The target is a NUDIX hydrolase from Hyphomicrobium.

Target sequence: MTQSEFDRVTRNDLDGVKKLSSCLLQVSSARWEFADDNASAIDAQWAEAQRANPNYFNGTIYLVDGVTISDGALRASLLRTDFKSYLYWRLAGFPDAGVLDGFGSALIRTQDGHIMLGRQRMGNVNGGQAYAPAGFIDEKDVGADGIIRIERSALREAAEETGVDPDALEKDDGYYLTRSRAQLSIGVPLRINMTAAEFVRRVEEHIRATSNSELDAIISVAGVSDIENLPMPRYMRVLMDALFAGI

Starting minibinder sequence: MTEAEKFREEFKKEAIANTGNFQALHQIFQKLQAQLAEAQKKYKADPGSEELKALVNEIEDLMEILELLN

In silico complex, binder last:
């Protein structure tokens, strides 16, 4: 699927947010021609990165190679590739390679209506950035039917980062599809039956008890004033702006 | 060769050489944060500039890429 075809389906303007009723994500058997065509350059870049870090891991990556949206229902196909090829594509500046970087995020809303964002630990490369729990689609999120369980991916990231029991998180209706350049975030709306203040206190306890916590804080946002000076990745700002504008 | 292309090539050399070095990558991130703030200020003063918009987008993308190199 070309970049302009992706743009037609996934954007309202430059960047876009769409409310969806359903999402179906399926693994395809398609090869990533960009990776095949650039194999030598990918391997040269990877060898340089591995000289700097001999333990650098070339794991499995899923990329969106097709999307349709009809009557609020998203259907996406995802091809399987590897991290070195994905890194090369990212470092090249998202050239039109027939793919988008698709991932799930956990949009946690408390009983009193606050959205909960994790702030990255200051000792991390991206320290001080705030965003909803998210990560790469893991092979274990793919069922035997080839369907990617994006809710399971989002719940896993939420539980790992916040320490919250995944059974305490209830799925709200629909999804928020956020397009920002070549990134495609599937926001999974989740509710928790506690106030923002209680949620913050529990996550702070988890952070203190966790030697390897990715977060150093959980941030409660309820309006534009809460995000105005909050450092966030571009896709997260696109989504937050749309939510507070009343998408 | 454009300014954005030169910026990306300089970034790639410095960042790849520091793969797995979180302190060095964080210093690069902090430098990009300062450059982003400056570019955003210029873009706010000239919001019709496609060049400044592209520069802001480029710097934001490079900041996100650094996480992958840790």
């Amino acid at each position: 699927m070309t970049q302009s075809e992706f743009d037609r389906v996934t954007r309202n303007d430059l960047d876009g947010v769409k409310k969806l009723s359903s999402c179906l994500l399926q693994v395809s058997s398609a090869r990533w021609e960009f990776a095949d065509d650039n194999a030598s350059a990918i391997d040269a870049q990877w060898a340089e990165a591995q000289r700097a870090n001999p333990n650098y891991f070339n794991g499995t990556i899923y990329l969106v190679d097709g999307v349709t949206i009809s009557d609020g229902a998203l259907r996406a196909s995802l091809l399987r590739t590897d991290f070195k090829s994905y890194l090369y594509w990212r470092l090249a500046g998202f050239p039109d390679a027939g793919v988008l970087d698709g991932f799930g995020s956990a949009l946690i809303r408390t009983q009193d209506g606050h959205i909960m964002l994790g702030r990255q630990r200051m000792g991390n490369v991206n320290g001080g950035q705030a965003y909803a729990p998210a990560g790469f689609i893991d092979e274990k999120d793919v069922g035997a039917d080839g369907i990617i369980r994006i809710e399971r991916s989002a719940l896993r990231e939420a539980a790992e980062e916040t320490g919250v029991d995944p059974d305490a998180l209830e799925k709200d209706d629909g999804y928020y599809l956020t397009r920002s350049r070549a990134q495609l975030s599937i926001g999974v709306p989740l509710r928790i039956n506690m106030t923002a203040a209680e949620f913050v206190r529990r996550v702070e306890e988890h952070i203190r008890a966790t030697s390897n916590s990715e977060l150093d804080a959980i941030i409660s946002v309820a309006g534009v004033s809460d995000i105005e000076n909050l450092p966030m990745p571009r896709y997260m700002r696109v989504l937050m702006d749309a939510l507070f504008a009343g998408i | 060769m454009t300014e954005a292309e030169k910026f990306r090539e300089e970034f790639k050399k410095e960042a790849i050489a520091n793969t797995g070095n979180f302190q060095a990558l964080h210093q690069i991130f902090q430098k990009l944060q300062a450059q982003l703030a400056e570019a955003q200020k210029k873009y706010k003063a000239d919001p019709g500039s496609e060049e400044l918009k592209a520069l802001v987008n480029e710097i934001e993308d490079l900041m996100e890429i650094l996480e992958l190199l840790n």

Every structure and binding outcome described here is computed, not measured.

## Trial 1

What happens when the binder takes two substitutions, Phe11 to Leu in helix 1 and Leu66 to Arg in helix 3?

Prediction: The variant ranks far lower than the starting design, which remains the incumbent, the best so far. Phe11 originally rests on target Leu91, and Leu66 on target Val125. Shrinking one hydrophobic side chain and charging the other may spoil both contacts, but the variant cannot be placed reliably on the target.

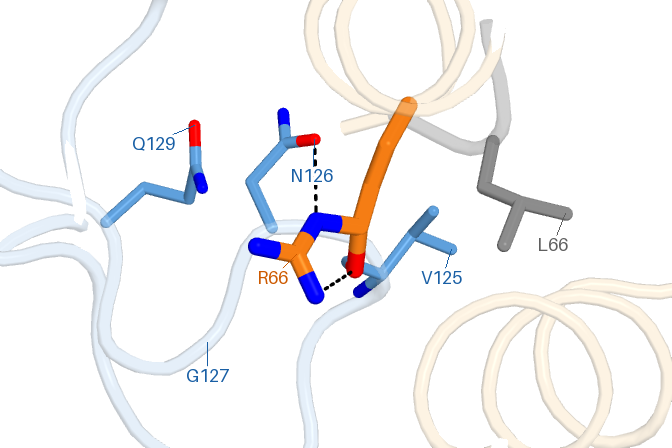
Leu66 to Arg near target Val125 and Asn126, with the old side chain gray, the new one orange and target residues blue. Here and below, any dashes link polar atoms that lie close in one sampled model; a bond that most other predictions lack is treated as absent in the text.

## Trial 2

How does helix 3 respond to Asn57 to Asp with Ile65 to Thr?

Prediction: The ranking is about level, so the incumbent stays. Asp57 turns a hydrogen bond with target Arg234 into a salt bridge, while Thr65 still touches target Arg90 and Leu91. Keeping the same partners may explain the tie.

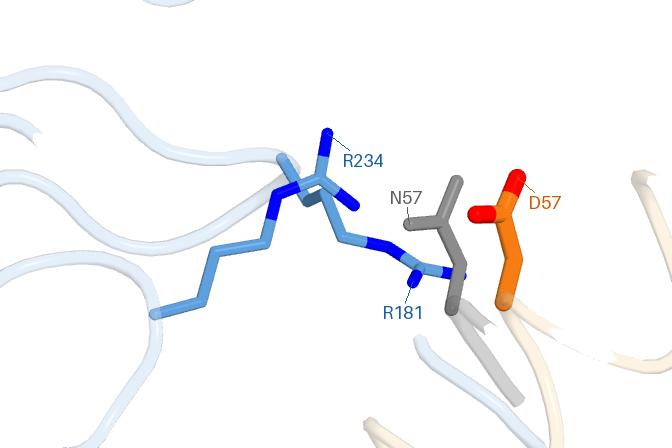
Asn57 to Asp beside target Arg181 and Arg234.

## Trial 3

What about Lys12 to Trp in helix 1, with Thr19 to Leu in the following loop?

Prediction: This pair ranks lower. Trp12 keeps target Leu91 and adds Ala92. Leu19 trades the target's polar Asn53 and Tyr56 for Gln45 and Leu91. The binder shifts, and its Arg8 loses hydrogen bonds to the target backbone at Arg90 and Leu91.

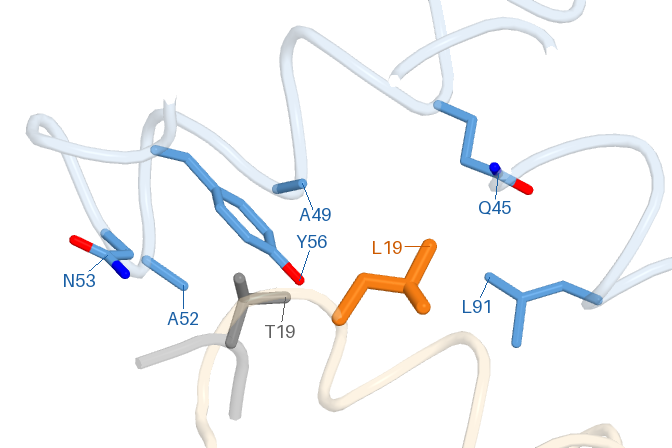
Thr19 to Leu among target Ala49, Asn53, Tyr56 and Leu91.

## Trial 4

Where do His26 to Arg in helix 2 and Leu69 to Phe in helix 3 leave the design?

Prediction: It ranks about the same, and neither is kept. Arg26 lies along target Gly123 to Val125 but lacks histidine's hydrogen bond to that backbone. Phe69 retains target Leu87, reaches Val125 and bonds backbone to backbone with Asn126. The binder shifts and loses the Arg8 hydrogen bonds, so gains and losses may cancel.

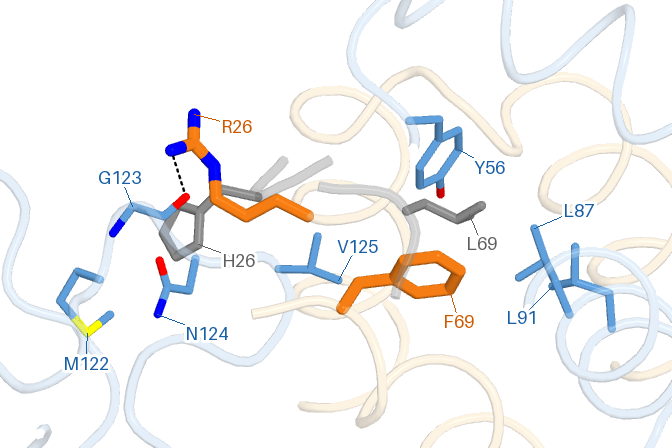
His26 to Arg and Leu69 to Phe near target Leu87, Gly123 and Val125.

## Trial 5

How does Thr19 to Trp fare alone?

Prediction: It ranks lower. The large ring spreads across target Gln45, Ala49, Ala52, Leu87 and Leu91 and hydrogen bonds to Tyr56, yet binder Arg8 loses its hydrogen bonds. Bulk in this loop may unsettle the wider fit despite adding contacts.

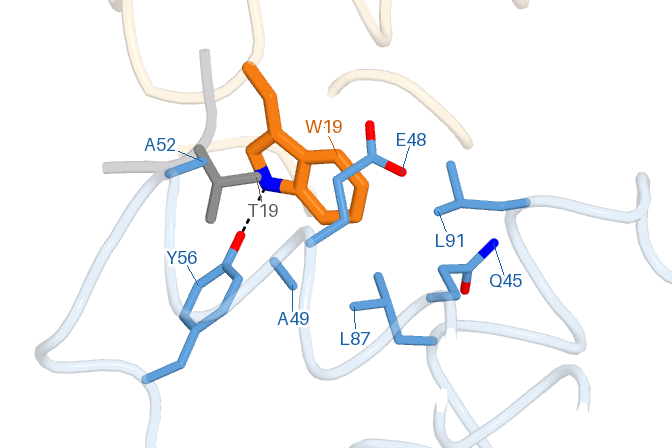
Thr19 to Trp among target Ala49, Tyr56, Leu87 and Leu91.

## Trial 6

What if Thr19 to Leu comes with Glu60 to Asp in helix 3?

Prediction: The combination ranks lower. Asp60 keeps the salt bridge to target Arg234 and adds one to Arg181, but Leu19 leaves target Asn53 and Tyr56 as the binder moves. Leucine, shared with Trial 3, is the likelier cause, though it is not isolated.

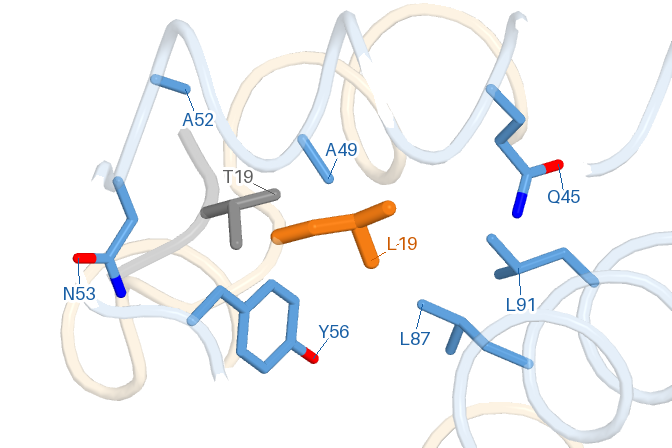
Thr19 to Leu near target Ala49, Tyr56 and Leu91.

## Trial 7

What follows from Lys12 to Tyr plus the loop substitution Gly20 to Asn?

Prediction: The design ranks lower. Tyr12 moves from target Leu91 to Ala92 and Gly93. Where Gly20 only grazes target Asn53, Asn20 meets target Ala49 and Ala52 and hydrogen bonds to the Glu48 backbone. The binder repositions, and either substitution could be responsible.

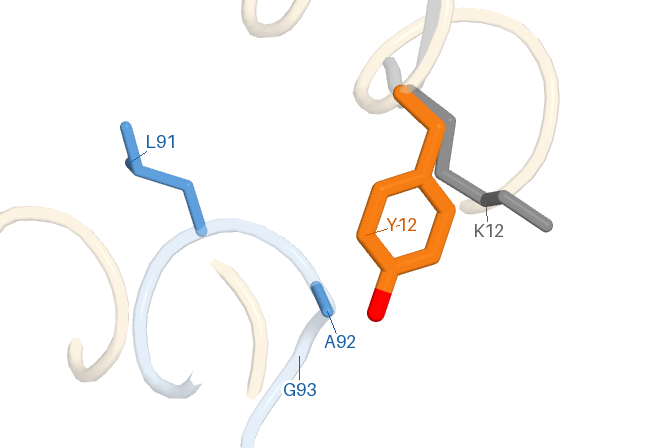
Lys12 to Tyr near target Leu91, Ala92 and Gly93, with the old binder overlaid on the new pose.

## Trial 8

How do Gly20 to Tyr and, in binder helix 3, Lys53 to Tyr compare with the incumbent?

Prediction: Together they rank far lower. Tyr20 leans on target Gln45 and Ala49, and the binder shifts. Binder position 53 has no lasting target contact before or after, which suggests crowding at the loop, although an effect on the binder's own fold is possible.

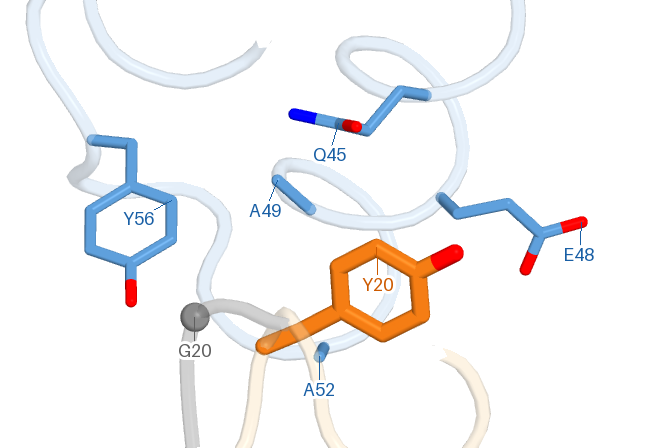
Gly20 to Tyr near target Gln45 and Ala49, with the old binder overlaid on the new pose.

## Trial 9

What do Glu58 to Pro and Glu67 to Lys do in helix 3?

Prediction: The result ranks far lower. Lys67 keeps a hydrogen bond to target Tyr131 but loses the one to Asn126. Position 58 makes no steady target contact in either form, but proline in mid-helix could disrupt the fold. The charge reversal at 67 may also contribute.

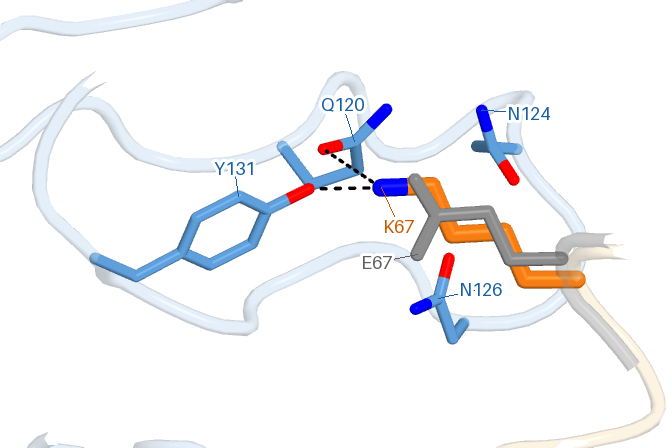
Glu67 to Lys beside target Asn126 and Tyr131.

## Trial 10

How does Thr19 to Ala fare alone?

Prediction: The ranking is essentially unchanged, and threonine stays. Ala19 touches only target Ala49, while binder Leu69 picks up target Tyr56. Given the results with leucine and tryptophan, small size seems to matter more here than threonine's hydroxyl group.

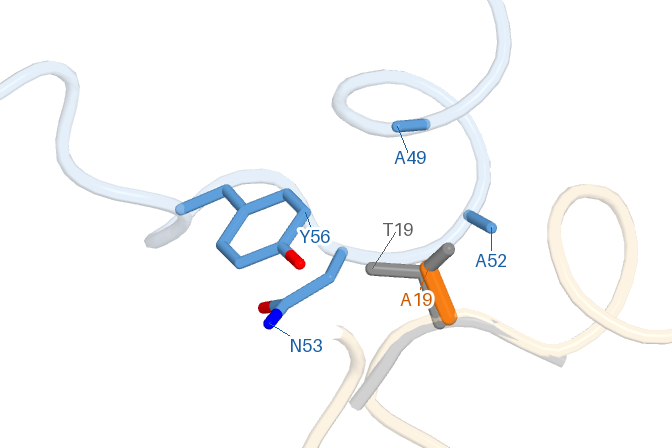
Thr19 to Ala near target Ala49, Asn53 and Tyr56.

## Trial 11

What about Glu67 to Pro, near the end of helix 3?

Prediction: It ranks higher and becomes the incumbent. Pro67 gives up hydrogen bonds to target Asn126 and Tyr131 and sits against Val125 and Asn126. A compact nonpolar ring may suit this target loop better than a flexible charged chain, and so near the terminus proline has little helix to disrupt.

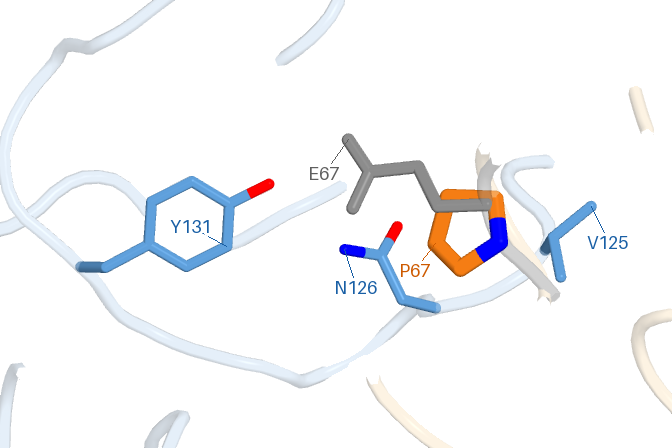
Glu67 to Pro beside target Val125, Asn126 and Tyr131.

## Trial 12

With Pro67 in place, what comes of Gly20 to Ser and Glu58 to Trp?

Prediction: The pair ranks far lower. Ser20 hydrogen bonds to target Asn53, which binder Thr19 stops touching. Trp58 loses glutamate's faint contact with target Arg181, and binder Asn57 loses its backbone hydrogen bond there. These modest changes do not clearly explain so large a drop.

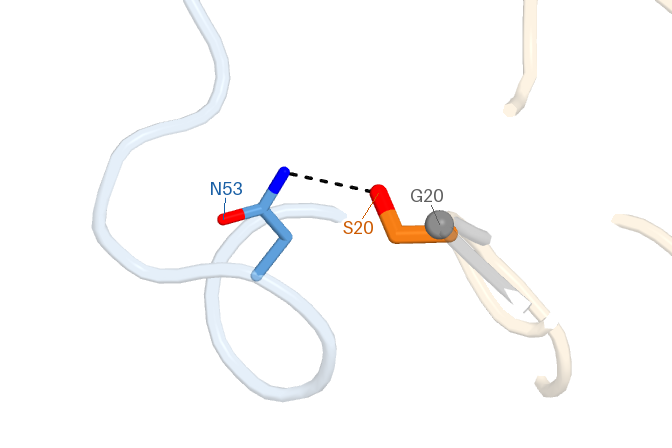
Gly20 to Ser beside target Asn53.

## Trial 13

Where does Gly20 to Ala with His26 to Phe rank?

Prediction: Far lower than the incumbent, with no dependable model of the complex. His26 hydrogen bonds to the target backbone at Asn124 and Val125, which phenylalanine's side chain cannot do. Alanine may also restrict a loop shape that needs glycine's flexibility.

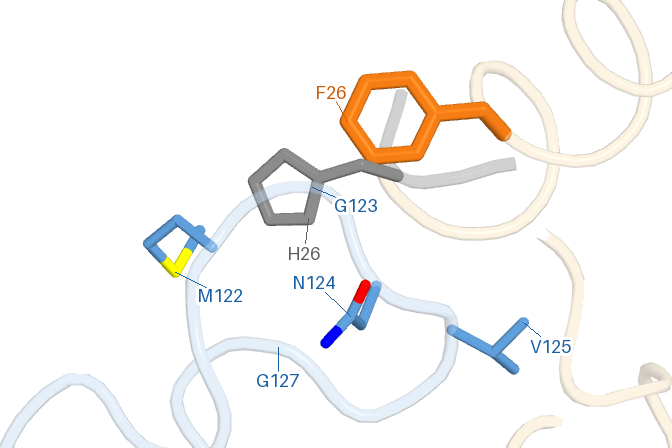
His26 to Phe near target Gly123, Asn124 and Val125.

## Trial 14

What is the effect of Thr19 to Lys with Asn57 to Glu?

Prediction: This variant ranks far lower. Lys19 keeps target Ala49 and Tyr56 but loses Asn53, and Glu57 loses the hydrogen bond to target Arg234. Both side chains become longer and charged, and either may fit poorly.

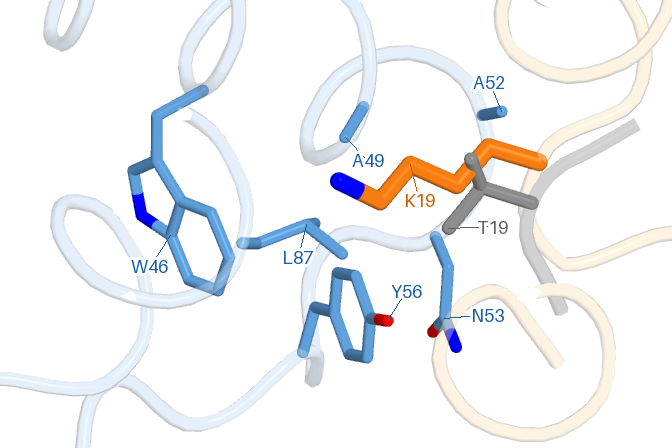
Thr19 to Lys among target Ala49, Asn53 and Tyr56.

## Trial 15

How does helix 3 respond to Leu62 to Gln and Glu64 to Gly?

Prediction: The design ranks higher, and both join Pro67 in the incumbent. Glu64 touches target Pro233 and hydrogen bonds to Gln183 and the Arg234 backbone, whereas Gly64 merely brushes target Arg90. Position 62 has no steady target contact in either form. The contacts do not explain the gain, and neither substitution can take sole credit. Binder Arg8 loses its hydrogen bonds here too, so they appear dispensable.

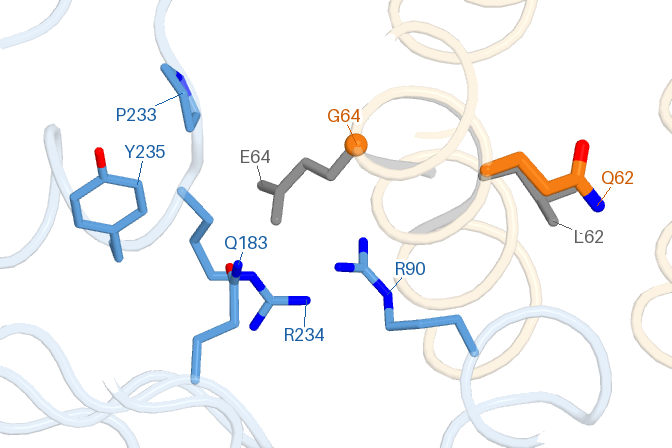
Glu64 to Gly and Leu62 to Gln near target Arg90, Gln183 and Arg234.

## Trial 16

What if Arg8 to Val in helix 1 accompanies Asn57 to Glu?

Prediction: The combination ranks far lower. Val8 retains target Ala92 and Gly93, and Glu57 forms a salt bridge with target Arg234. Elsewhere, binder Thr19, Leu25 and Pro67 lose target Ala49, Val125 and Asn126, respectively. Glu57, shared with Trial 14, may be too long, since aspartate is tolerated in Trial 2.

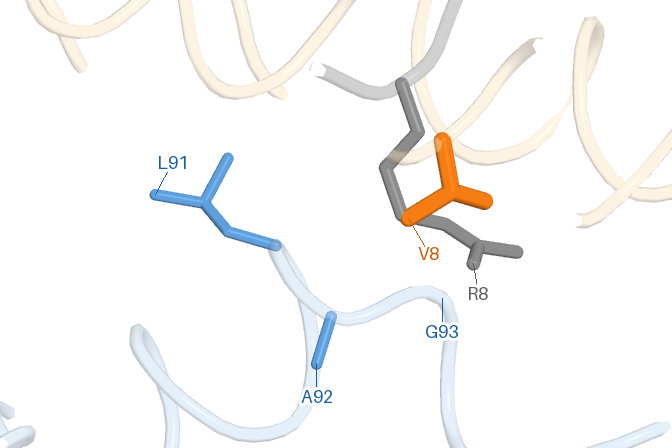
Arg8 to Val beside target Leu91, Ala92 and Gly93.

## Trial 17

What comes of Phe22 to Lys in helix 2 with Ile65 to Thr?

Prediction: This pair ranks higher and is kept. Position 22 moves from target Val125 to the polar Asn124. Thr65 gives up target Leu87, keeps Arg90 and Leu91, and adds a hydrogen bond to Arg90. Better polar matching may help, but Thr65 also appears in the tie of Trial 2, so the gain could depend on Lys22 or on the substitutions already carried.

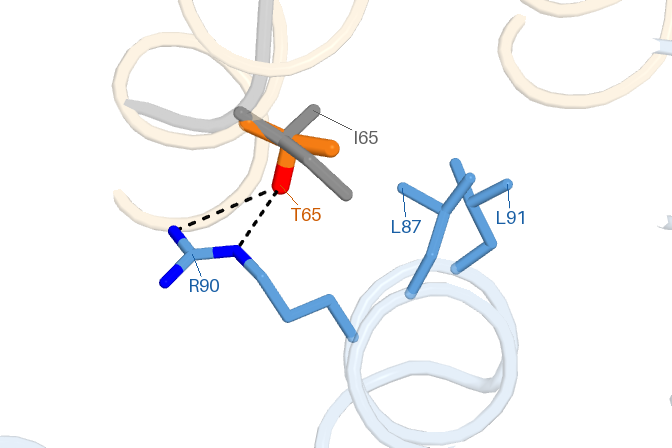
Ile65 to Thr beside target Leu87, Arg90 and Leu91.

## What the target favors

The best design overall carries Phe22 to Lys, Leu62 to Gln, Glu64 to Gly, Ile65 to Thr and Glu67 to Pro, and ranks far higher than the start, with a confidently predicted interface.

Final sequence: MTEAEKFREEFKKEAIANTGNKQALHQIFQKLQAQLAEAQKKYKADPGSEELKALVNEIEDQMGTLPLLN

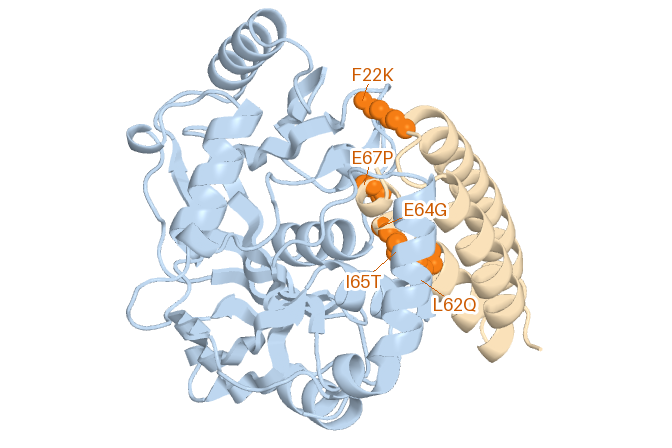
The final complex, with the target pale blue, the binder pale orange and side chains that differ from the start as orange spheres.

The predictions favor hydrophobic cover on two target patches. Binder Phe11, Ile16, Leu68 and Leu69 cover the target helix bearing Phe83, Leu87 and Leu91. Binder Leu25, Phe29 and Pro67 gather around target Val125, with Pro67 the only substitution that ranks higher in isolation.

Polar contacts complete the modelled interface. Binder His26 hydrogen bonds to the target backbone at Asn124 and Val125, with binder Lys22 alongside. Binder Gln62 and Thr65 hydrogen bond to target Arg90, while binder Asn57 and the acidic Glu60 and Asp61 meet target Arg181 and Arg234.

In the binder's loop, the predictions favor a small residue at 19 and glycine at 20, although every replacement of that glycine comes with a second substitution. On similarly paired evidence, they disfavor glutamate at 57, proline at 58, phenylalanine at 26 and arginine at 66. Extra contacts alone do not raise the ranking, so side chains should be judged by how the whole binder is predicted to sit.